# Reading a nanobody interface on 4-oxalocrotonate tautomerase

The starting design was a 114-residue nanobody that sat across a mostly helical face of 4-oxalocrotonate tautomerase from Alteromonadales, using all three CDR loops and its N-terminus. Every structure and binding outcome here was computed, and none was measured.

Target sequence: MPIQVIMSEGLVSKRSAQVLHQQLGQIFLDNHEISDNRFMLPNIVGEVVFVDRELTFSGLAVSPLVIVELRVPAFTFATEVQKKRFISEATELVLSHTHGKLSKESIWVNAVYTVDGMWGIAGQAYTNAQLQQAIVNAE

Starting nanobody: QVQLVETGGGLVQPGGSLRLSCTASGFVSSSLQRTWYRQAPGKQRELVAVILSKGDRRNYTDSVRGRFTISRDNTKNMVYLQMNSLKPEDTAVYYCNVQFNMSWGQGTQVTVSS

Backbone model:
């Protein structure tokens, strides 16, 4: 499950970016009650992408920006409570790591659903039903 | 990374009690584990207690089990360590942290001596 964090260079150190990414993965797992799941834990993957601070934009102007994007199975974020909680907590985590260099208006959190049957892990294609079964079969 | 401030340390006699508090400078999700560590003079920092995100799951190092209690108040972003039946071996600087966070506060000194 890829978690990508795209951010203007200079907002956080590499070490803080590592912690932020790990914390985002953990809050996702906890939000879905799968924090100790042996299948899902190693499938939390992704990266932090630093973009030149002159090449991030808001309101048609050069501006500090953070975008958190998750590529997730269609059965995730099934409730409004899960969506609202994740967006709120992810936004607050970014604020905590940027120490006042960024306002909430410059933080975007999006989830994108993967097409059913196109979830590829280790050369294996999974449907949503197969992913759910793999999660259930793992502790 | 989140900045951490530990308070509540002091000098106590053996058998005494102290309650340590942990304040964080920013948001700490209730979904993240919270921890206490300690470092005695000349020793490496060691885990004392951990509290998980939900339920009553708490774990302790063997030397403090039954004497120390970790708790959290998610509405205040606070974590506590209640230390009872203190022994001279508990003398250390105590540090709190948040899951994955690699920065440390200054800690709080606990000294147990007669």
């Amino acid at each position: 499950m890829p978690i990508q964090v795209i951010m203007s260079e200079g907002l956080v150190s590499k070490r803080s970016a590592q912690v932020l990414h790990q914390q985002l993965g953990q809050i996702f797992l906890d939000n879905h009650e799968i924090s100790d799941n042996r299948f899902m834990l190693p499938n939390i993957v992704g990266e932090v992408v630093f973009v030149d601070r002159e090449l991030t934009f808001s309101g048609l102007a050069v501006s500090p920006l953070v975008i958190v994007e998750l590529r997730v199975p269609a059965f995730t974020f099934a409730t409004e409570v899960q969506k609202k909680r994740f967006i709120s907590e992810a936004t607050e985590l970014v604020l905590s790591h940027t120490h006042g260099k960024l306002s909430k208006e410059s933080i975007w959190v999006n989830a994108v659903y993967t097409v059913d049957g196109m979830w590829g892990i280790a050369g294996q294609a999974y449907t949503n039903a197969q992913l759910q079964q793999a999660i259930v079969n793992a502790e | 990374q989140v900045q951490l401030v530990e308070t509540g340390g002091g000098l106590v006699q053996p058998g005494g009690s102290l309650r340590l508090s942990c304040t964080a400078s920013g948001f700490v999700s209730s979904s993240l584990q919270r921890t206490w560590y300690r470092q005695a003079p000349g020793k490496q920092r060691e885990l004392v207690a951990v509290i998980l995100s939900k339920g009553d799951r708490r774990n302790y190092t063997d030397s403090v089990r039954g004497r120390f209690t970790i708790s959290r108040d998610n509405t205040k972003n606070m974590v506590y360590l209640q230390m009872n039946s203190l022994k001279p071996e508990d003398t250390a600087v105590y540090y709190c942290n948040v899951q994955f966070n690699m920065s440390w506060g200054q800690g709080t000194q606990v000294t147990v001596s007669s």

Numbering runs sequentially along each chain and follows no antibody scheme. In the binder's CDR1, Phe27 lay against target Glu89, Glu92 and Leu93, and Leu32 against target Gln23, Gln26 and Ile27. Between them, Ser29, Ser30 and Ser31 made hydrogen bonds into a charged target patch of Asp30, Arg85 and Glu89. CDR2 reached target Asp30 and Asp36. In CDR3, Gln99 and Phe100 met the target's glutamines, while Met102 rested on target Arg15. Binder Gln1 sat beside target Ser16 and Val19.

Each design was made from the best one so far, which I call the parent, and was compared with it.

## CDR3 and the flanks of CDR1

The first design modeled p.Phe100His + p.Met102Asp, and the pair appeared to impair predicted binding severely. In the parent, binder Phe100 had covered target Gln22, Gln23 and Gln26, and binder Met102 had leaned on target Arg15. The variant had no reliable pose. A smaller, more polar ring may have covered the glutamines less well, but the two swaps could not be judged separately.

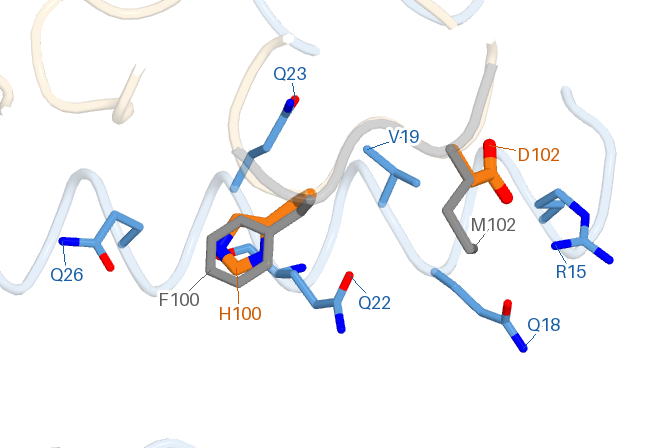
The swaps p.Phe100His + p.Met102Asp near target Arg15, Gln22, Gln23 and Gln26, with old side chains in gray, new ones in orange and target residues in blue. These views use one predicted model apiece and draw its polar contacts as dashes; a bond that most other predictions lack is treated as absent in the text.

My read on p.Phe27Ile + p.Met102Leu was a loss in predicted affinity. Binder Phe27 had spread its ring over target Glu89, Glu92 and Leu93, and binder Met102 had offered target Arg15 a flexible chain. Both replacements were hydrophobic but branched, so shape may have mattered. The model could not place this variant with confidence, which left that a guess.

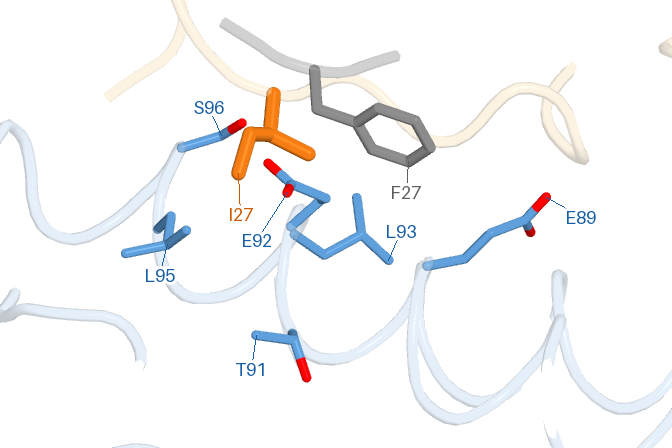
The p.Phe27Ile swap beside target Glu89, Glu92, Leu93 and Ser96.

Once the binder acquired p.Gln33Arg + p.Met102Glu, the complex was predicted to be more stable. Where methionine had only rested against target Arg15, binder Glu102 formed a salt bridge with it and also touched target Val19. Binder Gln33 had made no lasting contact, and the new arginine just grazed target Asp36. The backbone hydrogen bond from binder Phe27 to target Ser96 was lost.

Each swap put a charge near an opposite one on the target, which plausibly outweighed that loss, though neither could claim the gain alone. This design became the parent.

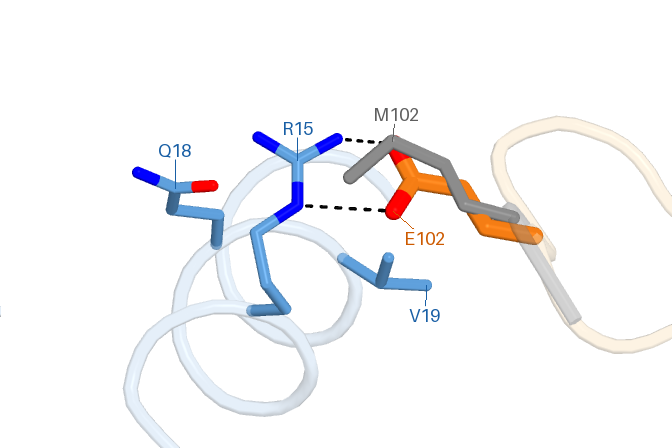
The p.Met102Glu swap beside target Arg15, Gln18 and Val19.

When the binder took on p.Phe27Tyr + p.Val98Leu, the computed result was a loss of binding. Binder Tyr27 covered the same target residues as phenylalanine, and binder Leu98 only brushed target Gln23, as valine had. Elsewhere, binder Ser31 gained a hydrogen bond to target Glu89, while binder Gln1 lost its hold on target Ser16. The added bulk may have shifted the fit, but the contacts at the swapped positions did not explain the drop.

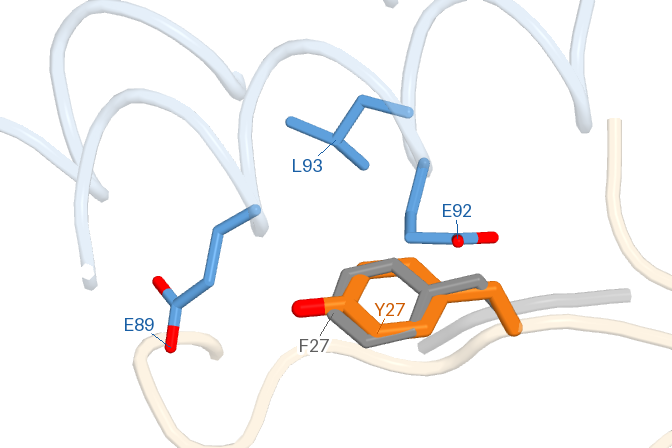
The p.Phe27Tyr swap with target Glu89, Glu92 and Leu93.

After p.Glu102Tyr, the binder was predicted to bind far more loosely. This lone swap removed the carboxylate that had paired with target Arg15, and no trustworthy pose emerged. An aromatic ring can stack on arginine, but here the lost charge, the extra bulk or both seemed to cost much more than stacking could repay.

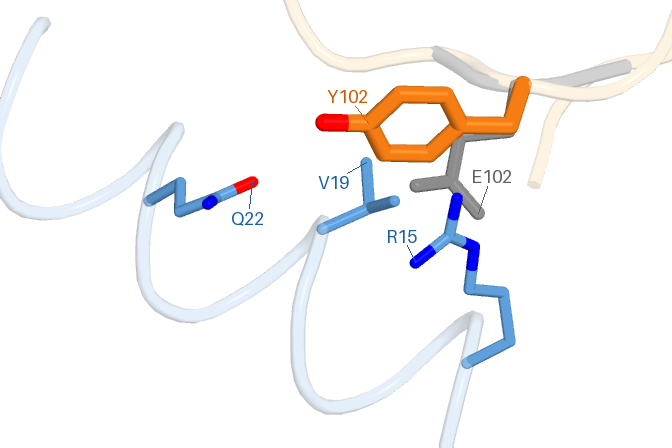
The p.Glu102Tyr swap near target Arg15, Val19 and Gln22.

## CDR2 and the target loop around Asp36

Next came p.Leu52Asn, which raised the modeled affinity relative to the parent. Neither leucine nor asparagine at this binder position held a steady contact with the target. Farther away, binder Ser31 gained a hydrogen bond to target Glu89, and binder Gln1 lost its backbone hydrogen bond to target Ser16.

Both shifts had also appeared in the weaker Tyr27 design, so they were a poor explanation. An indirect effect on loop shape was possible, but the contacts did not show why this swap helped. Asn52 was carried forward.

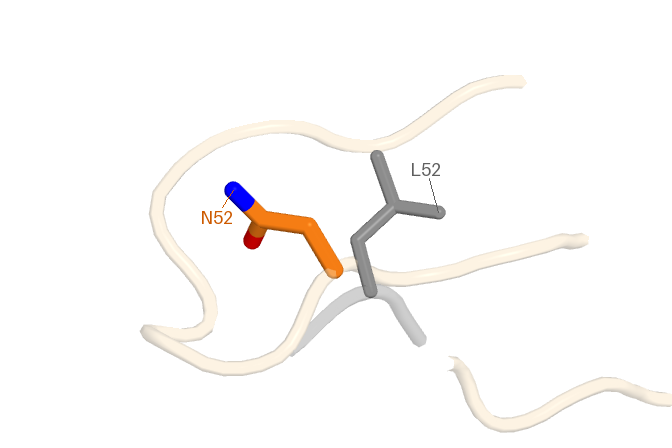
The p.Leu52Asn swap, with no target residue close enough to be drawn.

Modeling p.Arg33Gln + p.Asn52Arg suggested that the pair impaired binding. In this parent, binder Arg33 had formed a full salt bridge with target Asp36. Gln33 gave that up, and binder Arg52 took over the same partner. Meanwhile, binder Lys54 lost its salt bridge to target Glu33 and binder Ser31 its hydrogen bond to target Glu89, although binder Ser30 gained one to target Arg85. I inferred that reaching the same aspartate from another position was an unequal trade, perhaps because it disturbed the neighbors.

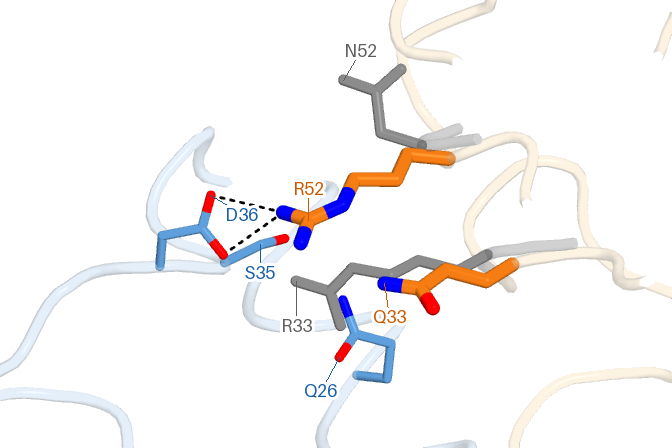
The swaps p.Arg33Gln + p.Asn52Arg with target Gln26, Ser35 and Asp36.

## CDR1 and CDR3 along the helices

I read p.Ser30Glu + p.Gln99Leu as a large loss in predicted affinity. Binder Ser30 had only skimmed target Arg85 and Glu89, and glutamate there brought a negative charge close to that of Glu89. Binder Leu99 kept the backbone hydrogen bond to target Gln23 and still lay against target Gln26, but it could not hydrogen bond to the latter as glutamine had. Charge repulsion and the missing bond were both plausible costs.

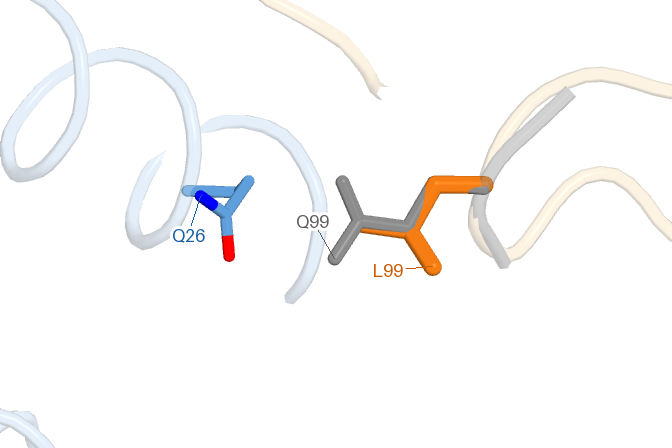
The p.Gln99Leu swap beside target Gln26.

With p.Ser29Glu in the binder, the complex was expected to be much less stable. The serine hydroxyl had made a hydrogen bond to target Glu89. No dependable pose was found for the variant, but the chemistry suggested a reason: a small hydrogen bond donor had become a longer, negatively charged group facing another carboxylate.

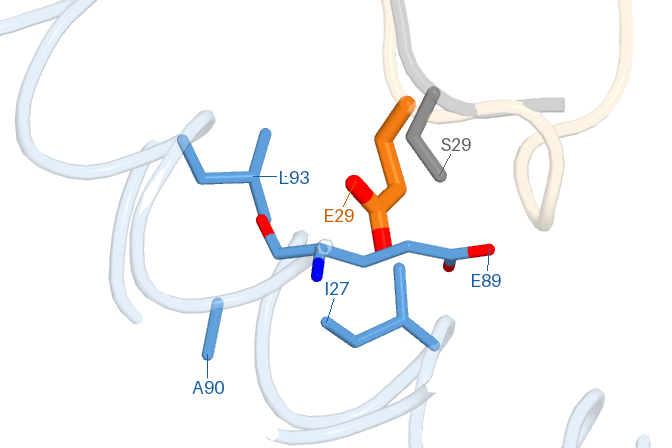
The p.Ser29Glu swap near target Ile27, Glu89 and Leu93.

Following p.Ser31His + p.Leu32Tyr, the modeled binding was far looser. Binder Ser31 had nestled against target Ile27 and Asp30 while hydrogen bonding to target Arg85 and Glu89. Binder Leu32 had fitted against target Gln23, Gln26 and Ile27. Two rings probably crowded this close-fitting stretch, though the variant's placement was too uncertain to show a clash or to blame either one.

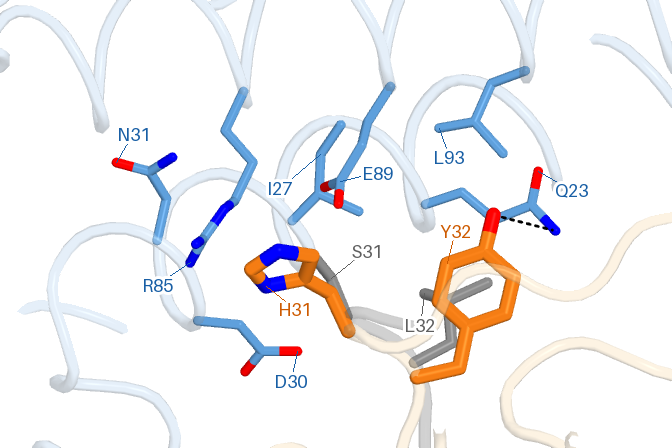
The swaps p.Ser31His + p.Leu32Tyr among target Gln23, Ile27, Asp30, Arg85 and Glu89.

Giving the binder p.Phe100Tyr + p.Glu102Asp produced a predicted improvement in binding. Binder Tyr100 kept the ring's contacts with target Gln22, Gln23 and Gln26 and added a hydrogen bond to Gln26. Binder Asp102 retained the salt bridge with target Arg15 and lay against that residue, whereas glutamate had lain against target Val19.

Tyrosine suits a glutamine-rich surface because it offers both a flat face and a polar tip. Both swaps preserved the existing chemistry while adjusting the fit, and their shares of the gain were unknown. They went forward together in the new parent.

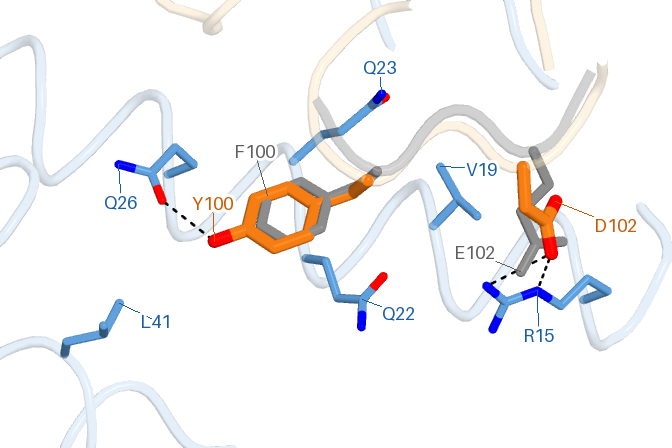
The swaps p.Phe100Tyr + p.Glu102Asp with target Arg15, Val19, Gln22, Gln23 and Gln26.

## The target's charged side chains

For p.Arg33Phe + p.Asp102Met, the computed affinity was sharply lower than the parent's. The swaps removed the charges behind the salt bridges from binder Arg33 to target Asp36 and from binder Asp102 to target Arg15, and the model settled on no convincing pose. Methionine had been compatible with the starting interface, so it seemed unlikely to be the whole cause.

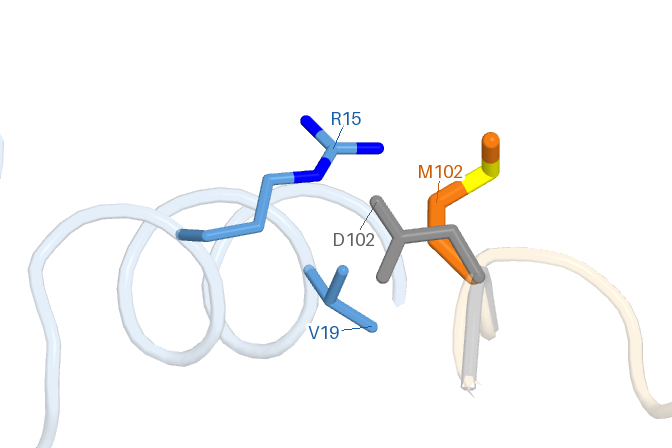
The p.Asp102Met swap beside target Arg15 and Val19.

The next design carried p.Ser30Arg + p.Ser31Glu, which appeared to impair modeled binding greatly. Binder Ser30 had been marginal, but binder Ser31 by now hydrogen bonded to target Asp30, Arg85 and Glu89. A hydroxyl can both donate and accept, which suits such a mixed patch. Glutamate might have favored the target's arginine, but it would also have faced two acids. With two swaps and no reliable pose, this remained an inference.

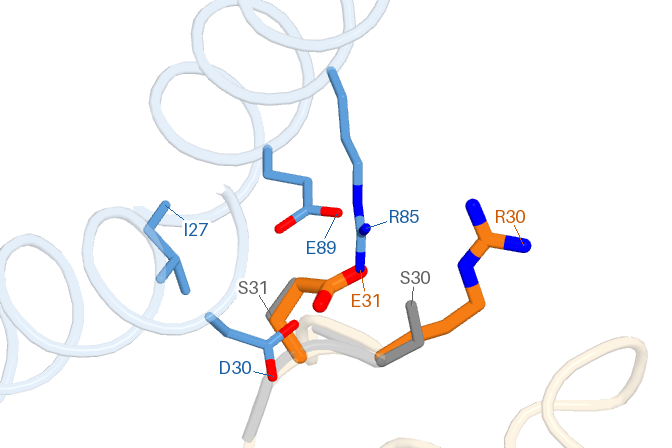
The swaps p.Ser30Arg + p.Ser31Glu near target Ile27, Asp30, Arg85 and Glu89.

My reading of p.Lys54Leu was a drop in computed affinity. Binder Lys54 had formed a salt bridge with target Glu33, and leucine found no steady partner. As a single swap, this gave fairly direct evidence that the charge pair contributed, although the penalty was milder than those for the swaps in the CDR1 serines.

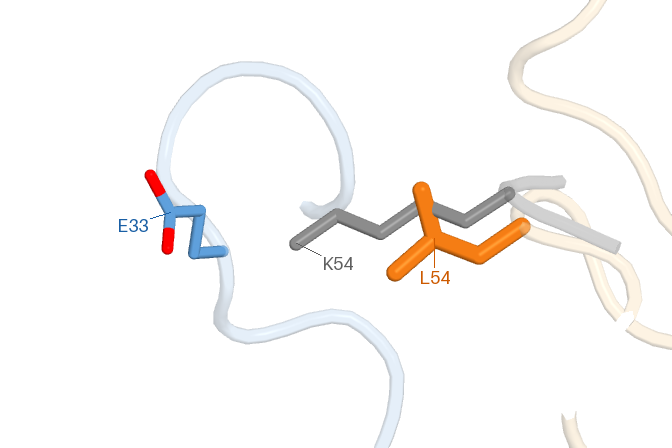
The p.Lys54Leu swap beside target Glu33.

Once the binder carried p.Arg33Asp + p.Asp102Glu, the predicted complex was far less stable. Both original residues had made salt bridges, and the variant could not be placed with confidence. Binder Glu102 had paired with target Arg15 in earlier parents, so my suspicion fell mainly on binder Asp33, which put an acid where arginine had met target Asp36.

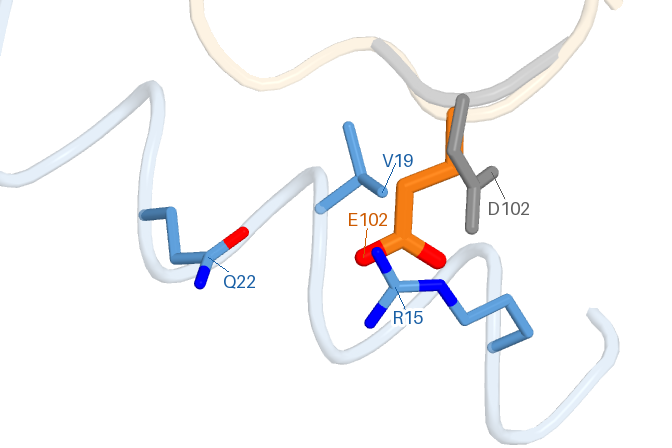
The p.Asp102Glu swap near target Arg15, Val19 and Gln22.

When the binder took on p.Ser29Leu + p.Asp102Gly, the result was a heavy loss of predicted binding. Leucine could not replace the serine's hydrogen bond to target Glu89, and glycine had no side chain to offer target Arg15. Either loss might have been enough, and there was no credible pose to help separate them.

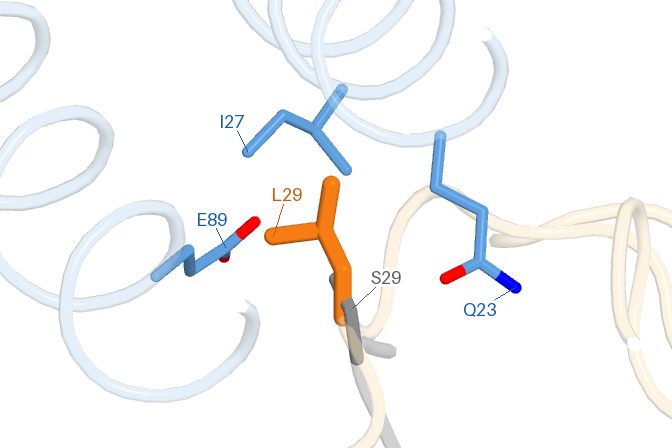
The p.Ser29Leu swap near target Gln23, Ile27 and Glu89.

After p.Ser29Lys, the binder was expected to bind much more loosely. Lysine looked like a natural partner for target Glu89, yet it lost the serine's hydrogen bond, formed no salt bridge and merely grazed target Glu92. New contacts from binder Gln1 to target His97 and from binder Gln3 to target His99 did not compensate. Since an acid and a base had each fared badly here alone, as had leucine in a pair, the position probably depended on serine's short reach and hydroxyl.

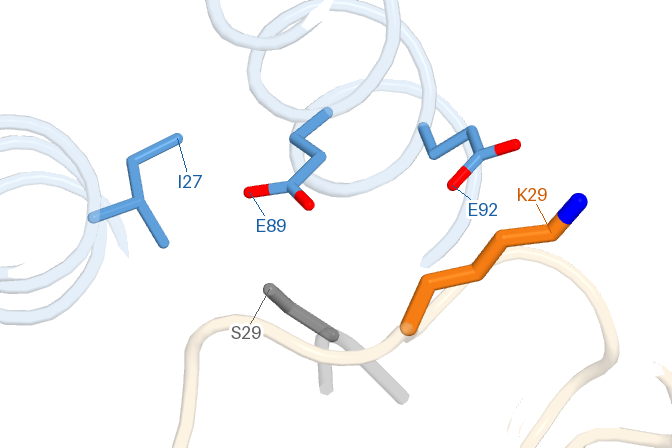
The p.Ser29Lys swap with target Ile27, Glu89 and Glu92.

Taken alone, p.Arg33Phe lowered the predicted affinity greatly relative to the parent. The salt bridge to target Asp36 disappeared, the ring only brushed target Ser35, and binder Gln1 slipped off target Val19. This swap was therefore costly even with binder Asp102 intact, presumably because a hydrophobic ring was a poor match for an acidic, polar loop.

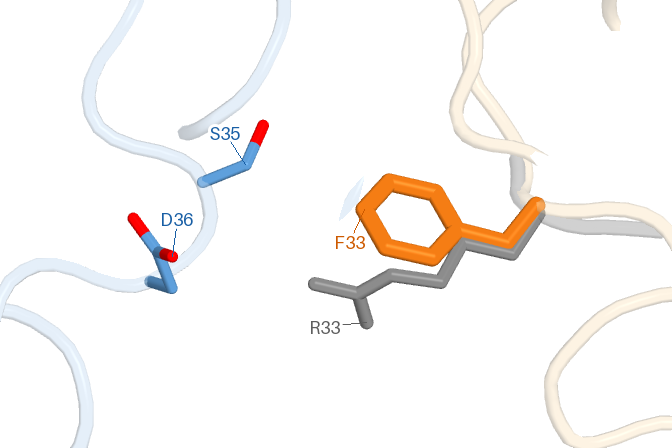
The p.Arg33Phe swap beside target Ser35 and Asp36.

## The whole interface

The best design overall was the start plus p.Gln33Arg + p.Leu52Asn + p.Phe100Tyr + p.Met102Asp. It was predicted to bind far better than the starting nanobody, although confidence in its modeled interface was only moderate.

Final sequence: QVQLVETGGGLVQPGGSLRLSCTASGFVSSSLRRTWYRQAPGKQRELVAVINSKGDRRNYTDSVRGRFTISRDNTKNMVYLQMNSLKPEDTAVYYCNVQYNDSWGQGTQVTVSS

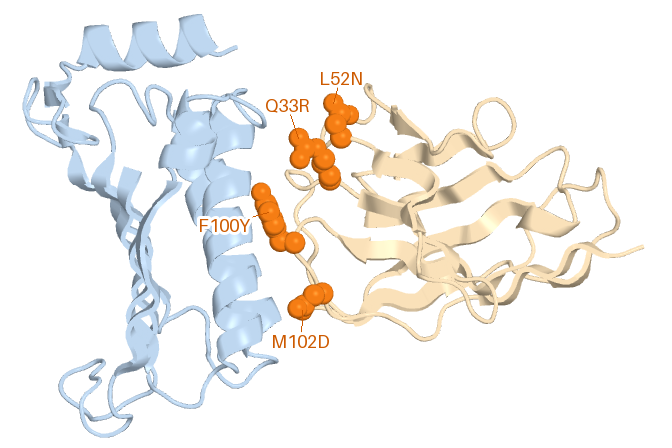
The whole final complex, with the target in pale blue, the binder in pale orange and the side chains that differ from the start as orange spheres.

The predictions favored a binder that answered the target's charges from particular positions. That meant an acid at binder position 102 for target Arg15, arginine at 33 for target Asp36, and lysine at 54 for target Glu33. Over the target's glutamines, they favored side chains that could both pack and hydrogen bond, namely binder Gln99 and Tyr100. Asparagine was preferred to leucine at binder position 52, for reasons the contacts did not reveal.

In CDR1, the predictions favored keeping small hydroxyls at binder positions 29 and 31 for the target patch of Asp30, Arg85 and Glu89. Binder Phe27 and Leu32 supplied the packing on either side. The evidence was firmest for Ser29, because the other three were only ever swapped as part of a pair.

The changes to avoid, by these predictions, were longer or bulkier side chains in the CDR1 serine stretch, acids facing the target's acids, and hydrophobic residues in place of salt bridge partners. An opposite charge nearby was not enough by itself: the side chain also seemed to need the length and position to meet its partner without disturbing the surrounding contacts.